Side-chain edits in a minibinder for a BadM/Rrf2 family regulator

The target is a BadM/Rrf2 family transcriptional regulator from Hyphomicrobiales: MAMKICLYLDAHRDRLVERQELGYALDNTLTELSLVLADLSKVNVVDSRRGRYGGTRLVRKLEDIGVAELIALGESEGWRFTECDRRADCNCLMAGDCTLNAMFRQFQAGFMEMAERWTLADLNNAHVIENAGRKAKEWAERRG

The starting design is a minibinder of 83 residues: SRAKREVREPLSQVRALERQLEREKSPEMRRMLSFTISMGALAAFAKAADHIPKEQVLNVLSADSLEEFGRRAYALAEAFLAS

This is the structural model for those sequences.
Amino acid sequence: MAMKICLYLDAHRDRLVERQELGYALDNTLTELSLVLADLSKVNVVDSRRGRYGGTRLVRKLEDIGVAELIALGESEGWRFTECDRRADCNCLMAGDCTLNAMFRQFQAGFMEMAERWTLADLNNAHVIENAGRKAKEWAERRG
Amino acid sequence: SRAKREVREPLSQVRALERQLEREKSPEMRRMLSFTISMGALAAFAKAADHIPKEQVLNVLSADSLEEFGRRAYALAEAFLAS
């Protein structure tokens, strides 16, 4: 979700984008979007203005936004649960299974190594930009 | 073919874990196996990522859960091996 938000906002850098438009374009609830937008604002990736003429804009260049950075920011509950199961403060009976946990960590390290080599600029292309434009046009027509 | 060998290795491990999951009765161990399977699919996908269209890479990276990451990654890694 966070990555798609950033790519959509980059396609429309010339204006603030309302949450309702983002919800339509990305097919997400406003509640989900608000949580992610708050996280993105905390790390200075977006800037949100409140009010009738408010909205969100991207404030960092796509080449300056790392894929690994966004994954770390928006980790799913599944990722946290796995890490929690390894910690001393976990009450899971499986916490001492080093073989499976070692496999998980080895796999995770391999994936994160790839993610560290990518920025959002690497994931942007003409197809993504065209889709963002189409969604904005559809949204404008629905409002009109 | 070197990229395909690097993708096959983690997928082979994932398939072994799937066979283990079929035999596992403990709900907690089944969950850990499922998470490790999903992460293994992501590791395989990561080896293929430079050869996959960027929109498809974005689709994997934008998933909302580790399980969904794994499903999307597995499909793309398999498709890459079949190409």

The site is mostly helical and hydrophobic. Binder helix 2 lies across target W79, F81, L100, F104, F107, F111 and M114, flanked by helices 1 and 4, while helix 3 reaches target M3, K4, W118 and L123. All structures here are modeled and all binding outcomes are predicted from them, not measured.

Each trial makes one edit to the template, the best design so far, beginning with the starting design.

1. What does S65E do in a binder loop? Result: Computed binding goes down sharply. Serine has no steady target contact, yet with glutamate the binder cannot be placed reliably. The loop may need a small or uncharged residue, but the contacts do not explain the loss.

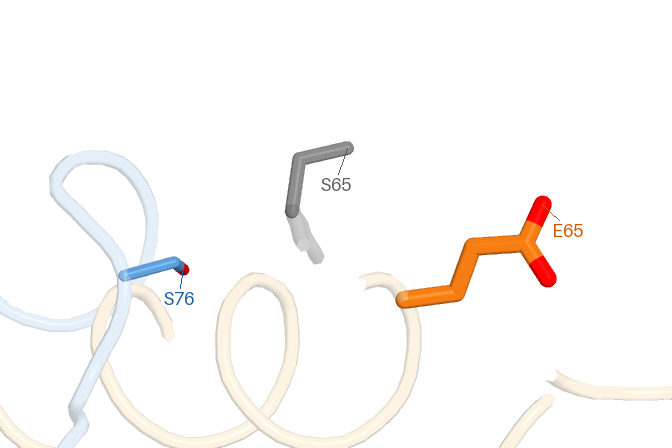
S65E overlaid on the template's pose near target S76, with the old side chain gray, the new one orange and the target blue. Dashes in these pictures mark polar contacts in a single prediction; the text follows the consensus of the predictions, so the two can differ.

2. How does L42F fare in helix 2? Result: Computed binding goes far down. Leucine sits against target W79 and F111, whereas the variant has no dependable pose. Phenylalanine is also hydrophobic, but its broad, rigid ring may not fit beside those two aromatics.

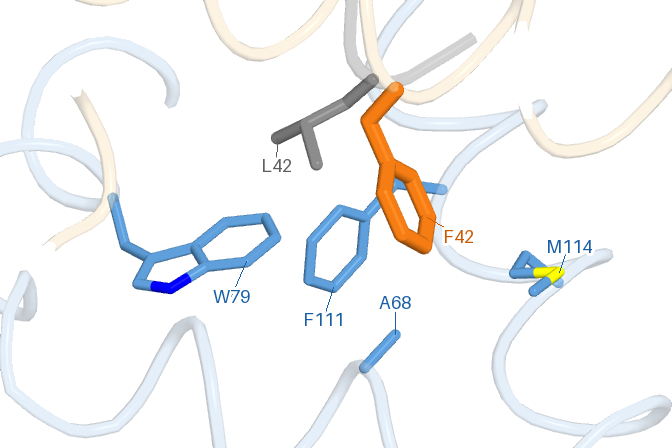
L42F among target A68, W79, F111 and M114.

3. Does the charge reversal E28K in helix 2 matter? Result: Computed binding is about unchanged, and the template stays. Glutamate makes no lasting contact and lysine only grazes target C92, so this position appears too peripheral for its charge to count.

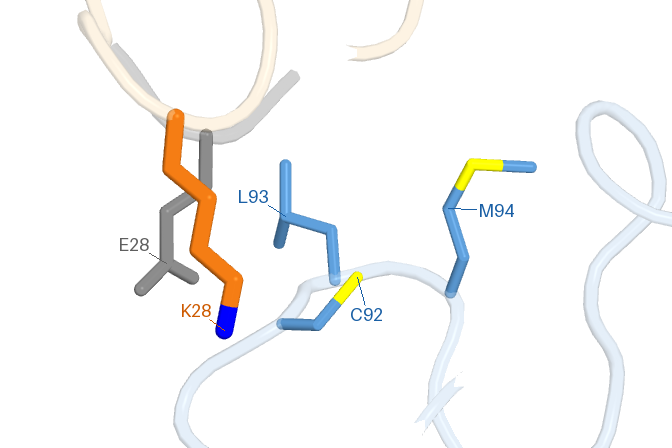
E28K near target C92, L93 and M94.

4. What follows from S62I in helix 3? Result: Computed binding goes up, and the edit enters the template. Serine touches target K4 and forms a backbone-to-backbone hydrogen bond with target M1; isoleucine keeps only the K4 contact. Binder K54 also trades a hydrogen bond to the backbone of target D122 for packing against target W118. Better nonpolar contact, including along the hydrocarbon stem of target K4, may outweigh the lost bonds.

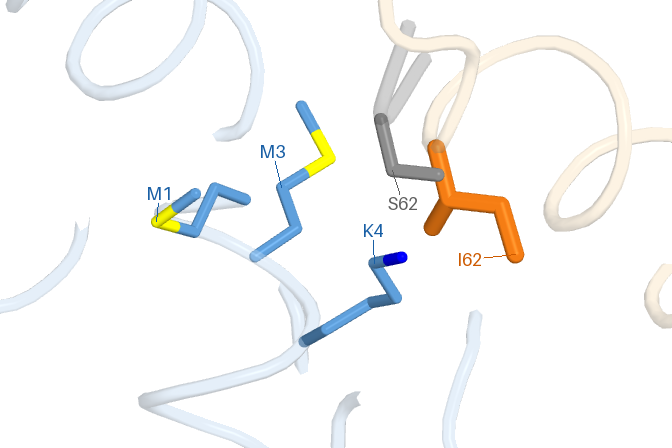
S62I beside target M1, M3 and K4.

5. What is the effect of Q13W in helix 1? Result: Computed binding goes down. Glutamine rests on target F107, and tryptophan reaches both F107 and M103, while binder L66 loses target F104. These changes give no clear cause, but they show that touching more of the target need not improve a design.

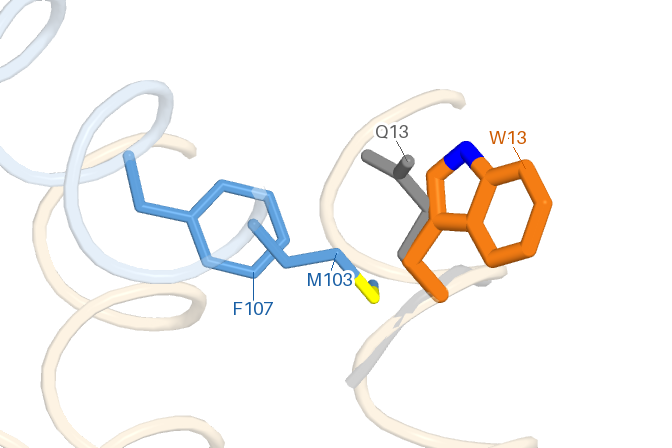
Q13W with target M103 and F107.

6. What happens when L66I moves a side-chain branch in helix 4? Result: The edit sends computed binding down. Leucine contacts target G78, W79 and F104, but isoleucine merely brushes G78. Branching closer to the backbone probably keeps it from reaching the aromatic rings.

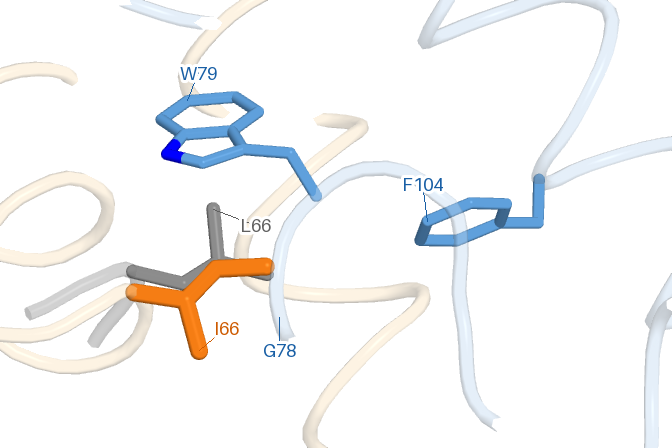
L66I next to target G78, W79 and F104.

7. How does the design respond to F35K in helix 2? Result: Computed binding holds roughly level, and the edit is not kept. Phenylalanine lies against target G78 and F81; lysine instead hydrogen-bonds to the backbone of target R80. That bond may offset the lost packing. Binder L66 loses target F104 here too, so that loss alone seems tolerable.

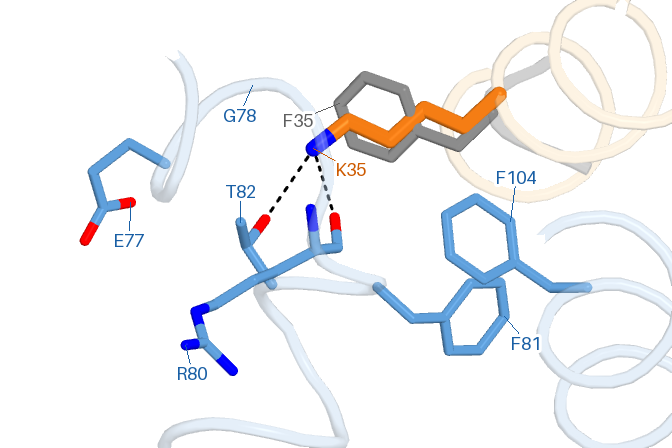
F35K with nearby target residues, including G78, R80 and F81.

8. Does V57I, which adds a carbon in helix 3, change anything? Result: Computed binding stays about the same, so valine remains. Both side chains touch target W118 and L123. The extra carbon finds no new partner, and binder L61 loses its contact with target L123.

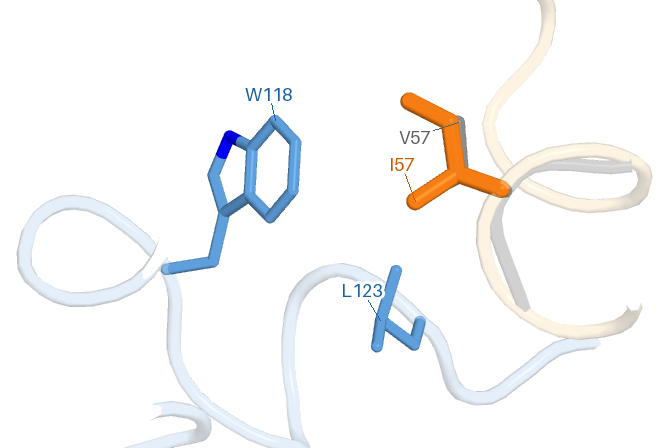
V57I against target W118 and L123.

9. What does the flexible side chain of L42M do in helix 2? Result: Computed binding goes down. Methionine retains target F111 but gives up W79. Leucine's forked tip seems better shaped to meet both rings, and methionine offers no new interaction in exchange.

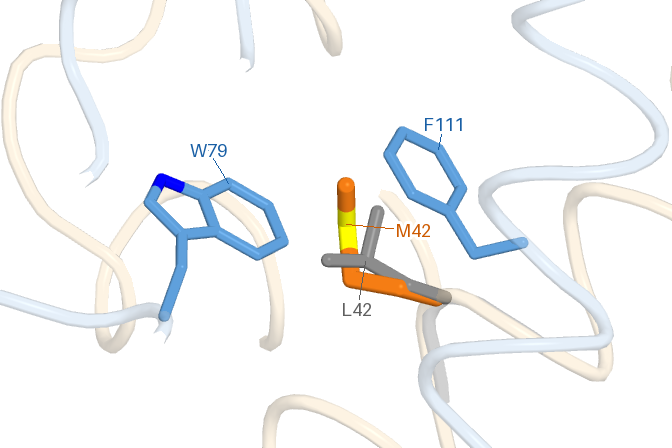
L42M beside target W79 and F111.

10. What comes of T36Y in helix 2? Result: Computed binding drops steeply. Threonine nestles among target L100, M103, F104 and F107, and with tyrosine no convincing complex emerges. Such an enclosed position probably has no room for a large ring.

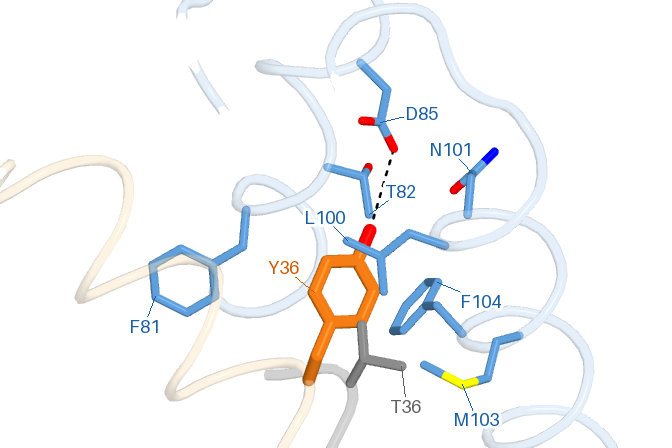
T36Y amid target residues including F81, L100, M103 and F104.

11. How does F45H, one ring for another in helix 2, compare? Result: Computed binding goes down by a wide margin. Phenylalanine covers target F111 and M114, while histidine meets only F111. Binder V57 also loses target L123, and binder L66 loses target W79 and F104. The smaller, more polar ring appears to suit this patch poorly and to loosen packing elsewhere.

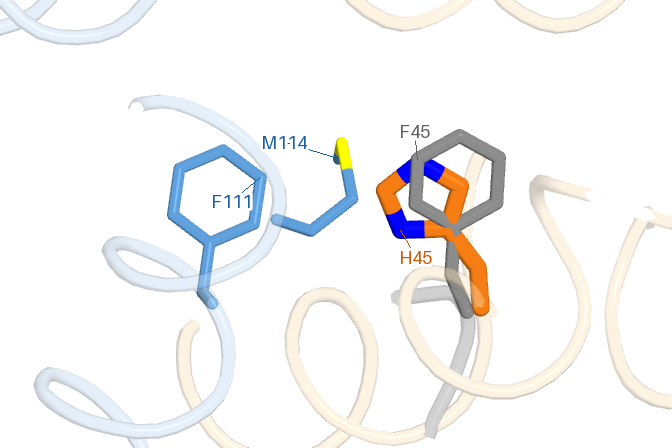
F45H with target F111 and M114.

12. What happens when L42R brings a charge into helix 2? Result: Computed binding hardly moves, and the template keeps leucine. Arginine loses target W79, still lies against F111 and forms a salt bridge with target E75. Binder F69 gains target F111, while binder V57 and L66 shed contacts. The salt bridge may repay the lost packing, a compensation that methionine lacks.

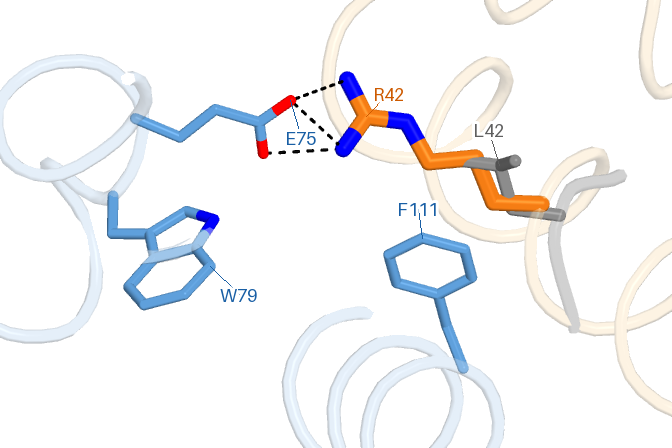
L42R near target E75, W79 and F111.

13. And what does arginine do one turn along, in F45R? Result: Computed binding falls a long way. Phenylalanine's packing on target F111 and M114 gives way to a complex with no trustworthy arrangement. Together with histidine, this suggests that the position needs a substantial nonpolar side chain.

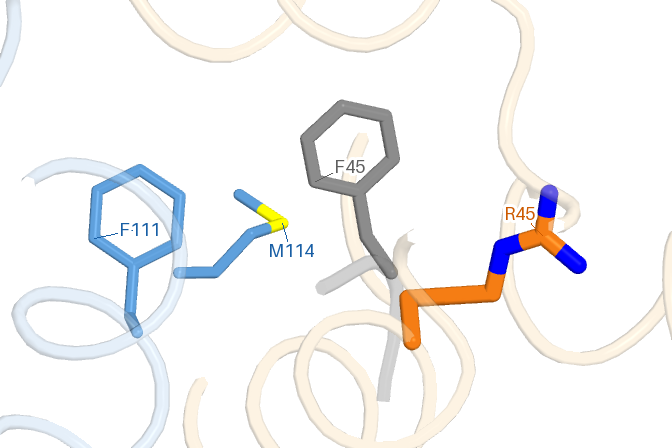
F45R beside target F111 and M114.

14. Where does L66E in helix 4 take the design? Result: Computed binding goes down. Of target G78, W79 and F104, glutamate keeps only W79. Elsewhere, binder M39 and E55 gain contacts while T36 and F69 lose some. As with isoleucine, poorer coverage of the patch is a likely cause, perhaps compounded by a charge in nonpolar surroundings.

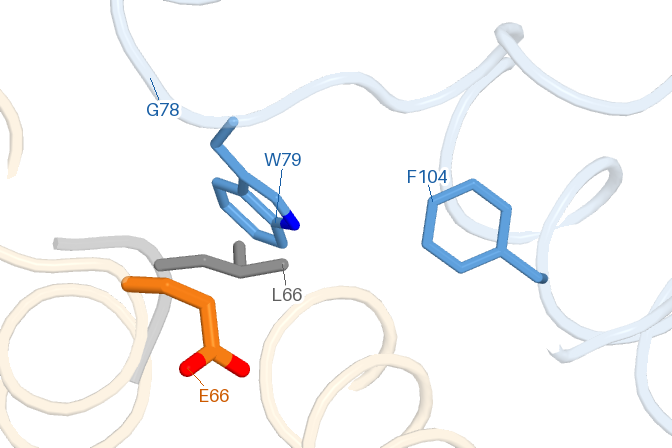
L66E with target G78, W79 and F104.

15. What does the shortening edit L58A do in helix 3? Result: Computed binding goes up, and L58A joins S62I in the template. Leucine touches target L7 and L123, alanine only L123. Binder L61 exchanges target M3 for W118, and binder V57 loses target L123. Less bulk may let the helix settle more comfortably, though the contacts alone do not establish why.

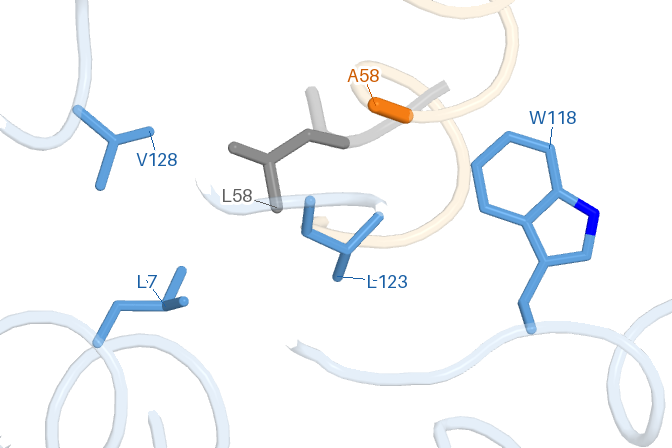
L58A among target L7, W118, L123 and V128.

16. How does F69R, a charge in place of a ring in helix 4, turn out? Result: The edit moves computed binding up and is kept. Phenylalanine contacts target I71 and W79; arginine keeps I71 and forms a salt bridge with target E75. Binder M39 gains target F111 and binder I62 gains target M3, while binder L61 and L66 lose target L123 and W79, respectively. Arginine probably suits this boundary because its stem can pack while its tip pairs with the acid.

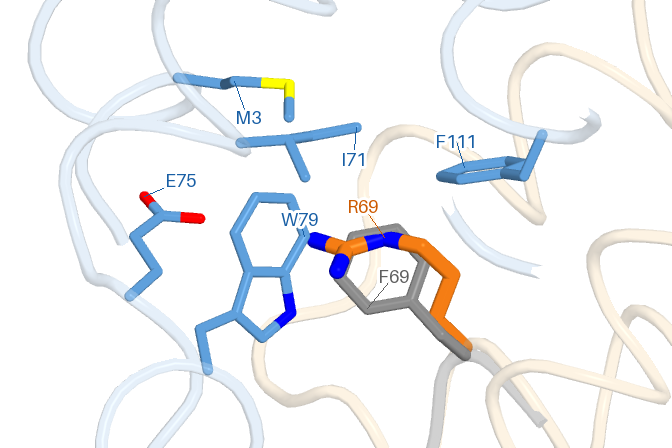
F69R with target residues including I71, E75 and W79.

The best design carries S62I, L58A and F69R. Its computed binding is far above that of the start, and its interface is predicted with confidence.

Its sequence is: SRAKREVREPLSQVRALERQLEREKSPEMRRMLSFTISMGALAAFAKAADHIPKEQVANVLIADSLEERGRRAYALAEAFLAS

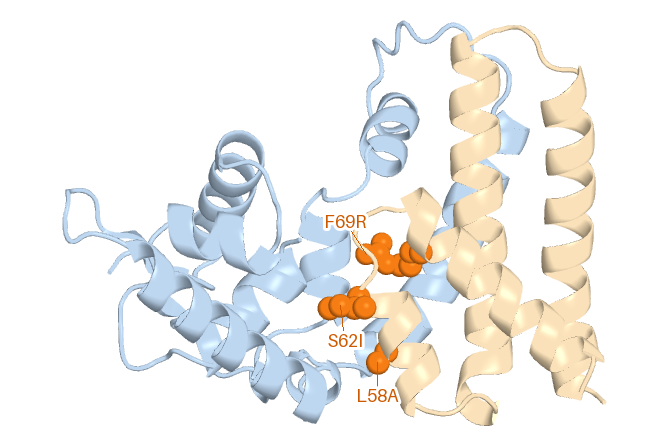
The whole final complex, with the target pale blue, the binder pale orange and the side chains changed by L58A, S62I and F69R as orange spheres.

What does this target want from a binder? The predictions favor a closely fitted, largely nonpolar face on helix 2. Binder T36 and M39 lie against target F104 and F107, with binder L42 and F45 over target F111 and M114. The trials point to a compact residue at 36 and a nonpolar ring at 45. Leucine suits 42, matched only by arginine, which reaches target E75 in a design that does not yet have R69. Binder L61 on target V67, F111 and W118, and the salt bridge from binder D50 to target R117, also form part of the modeled interface, though no trial tests them.

Around this core, the predictions favor alanine at binder position 58, isoleucine at 62 and arginine at 69 to pair with target E75. Leucine is preferred at 66 in the templates tested, although it is not among the final design's steady contacts. The edits tried at 28, 35 and 57 make little difference. For computed binding, the things to avoid are bulky rings at 13, 36 and 42, polar or charged residues at 45, glutamate at 65 or 66, and seemingly conservative swaps such as L42M and L66I that give up packing without replacing it.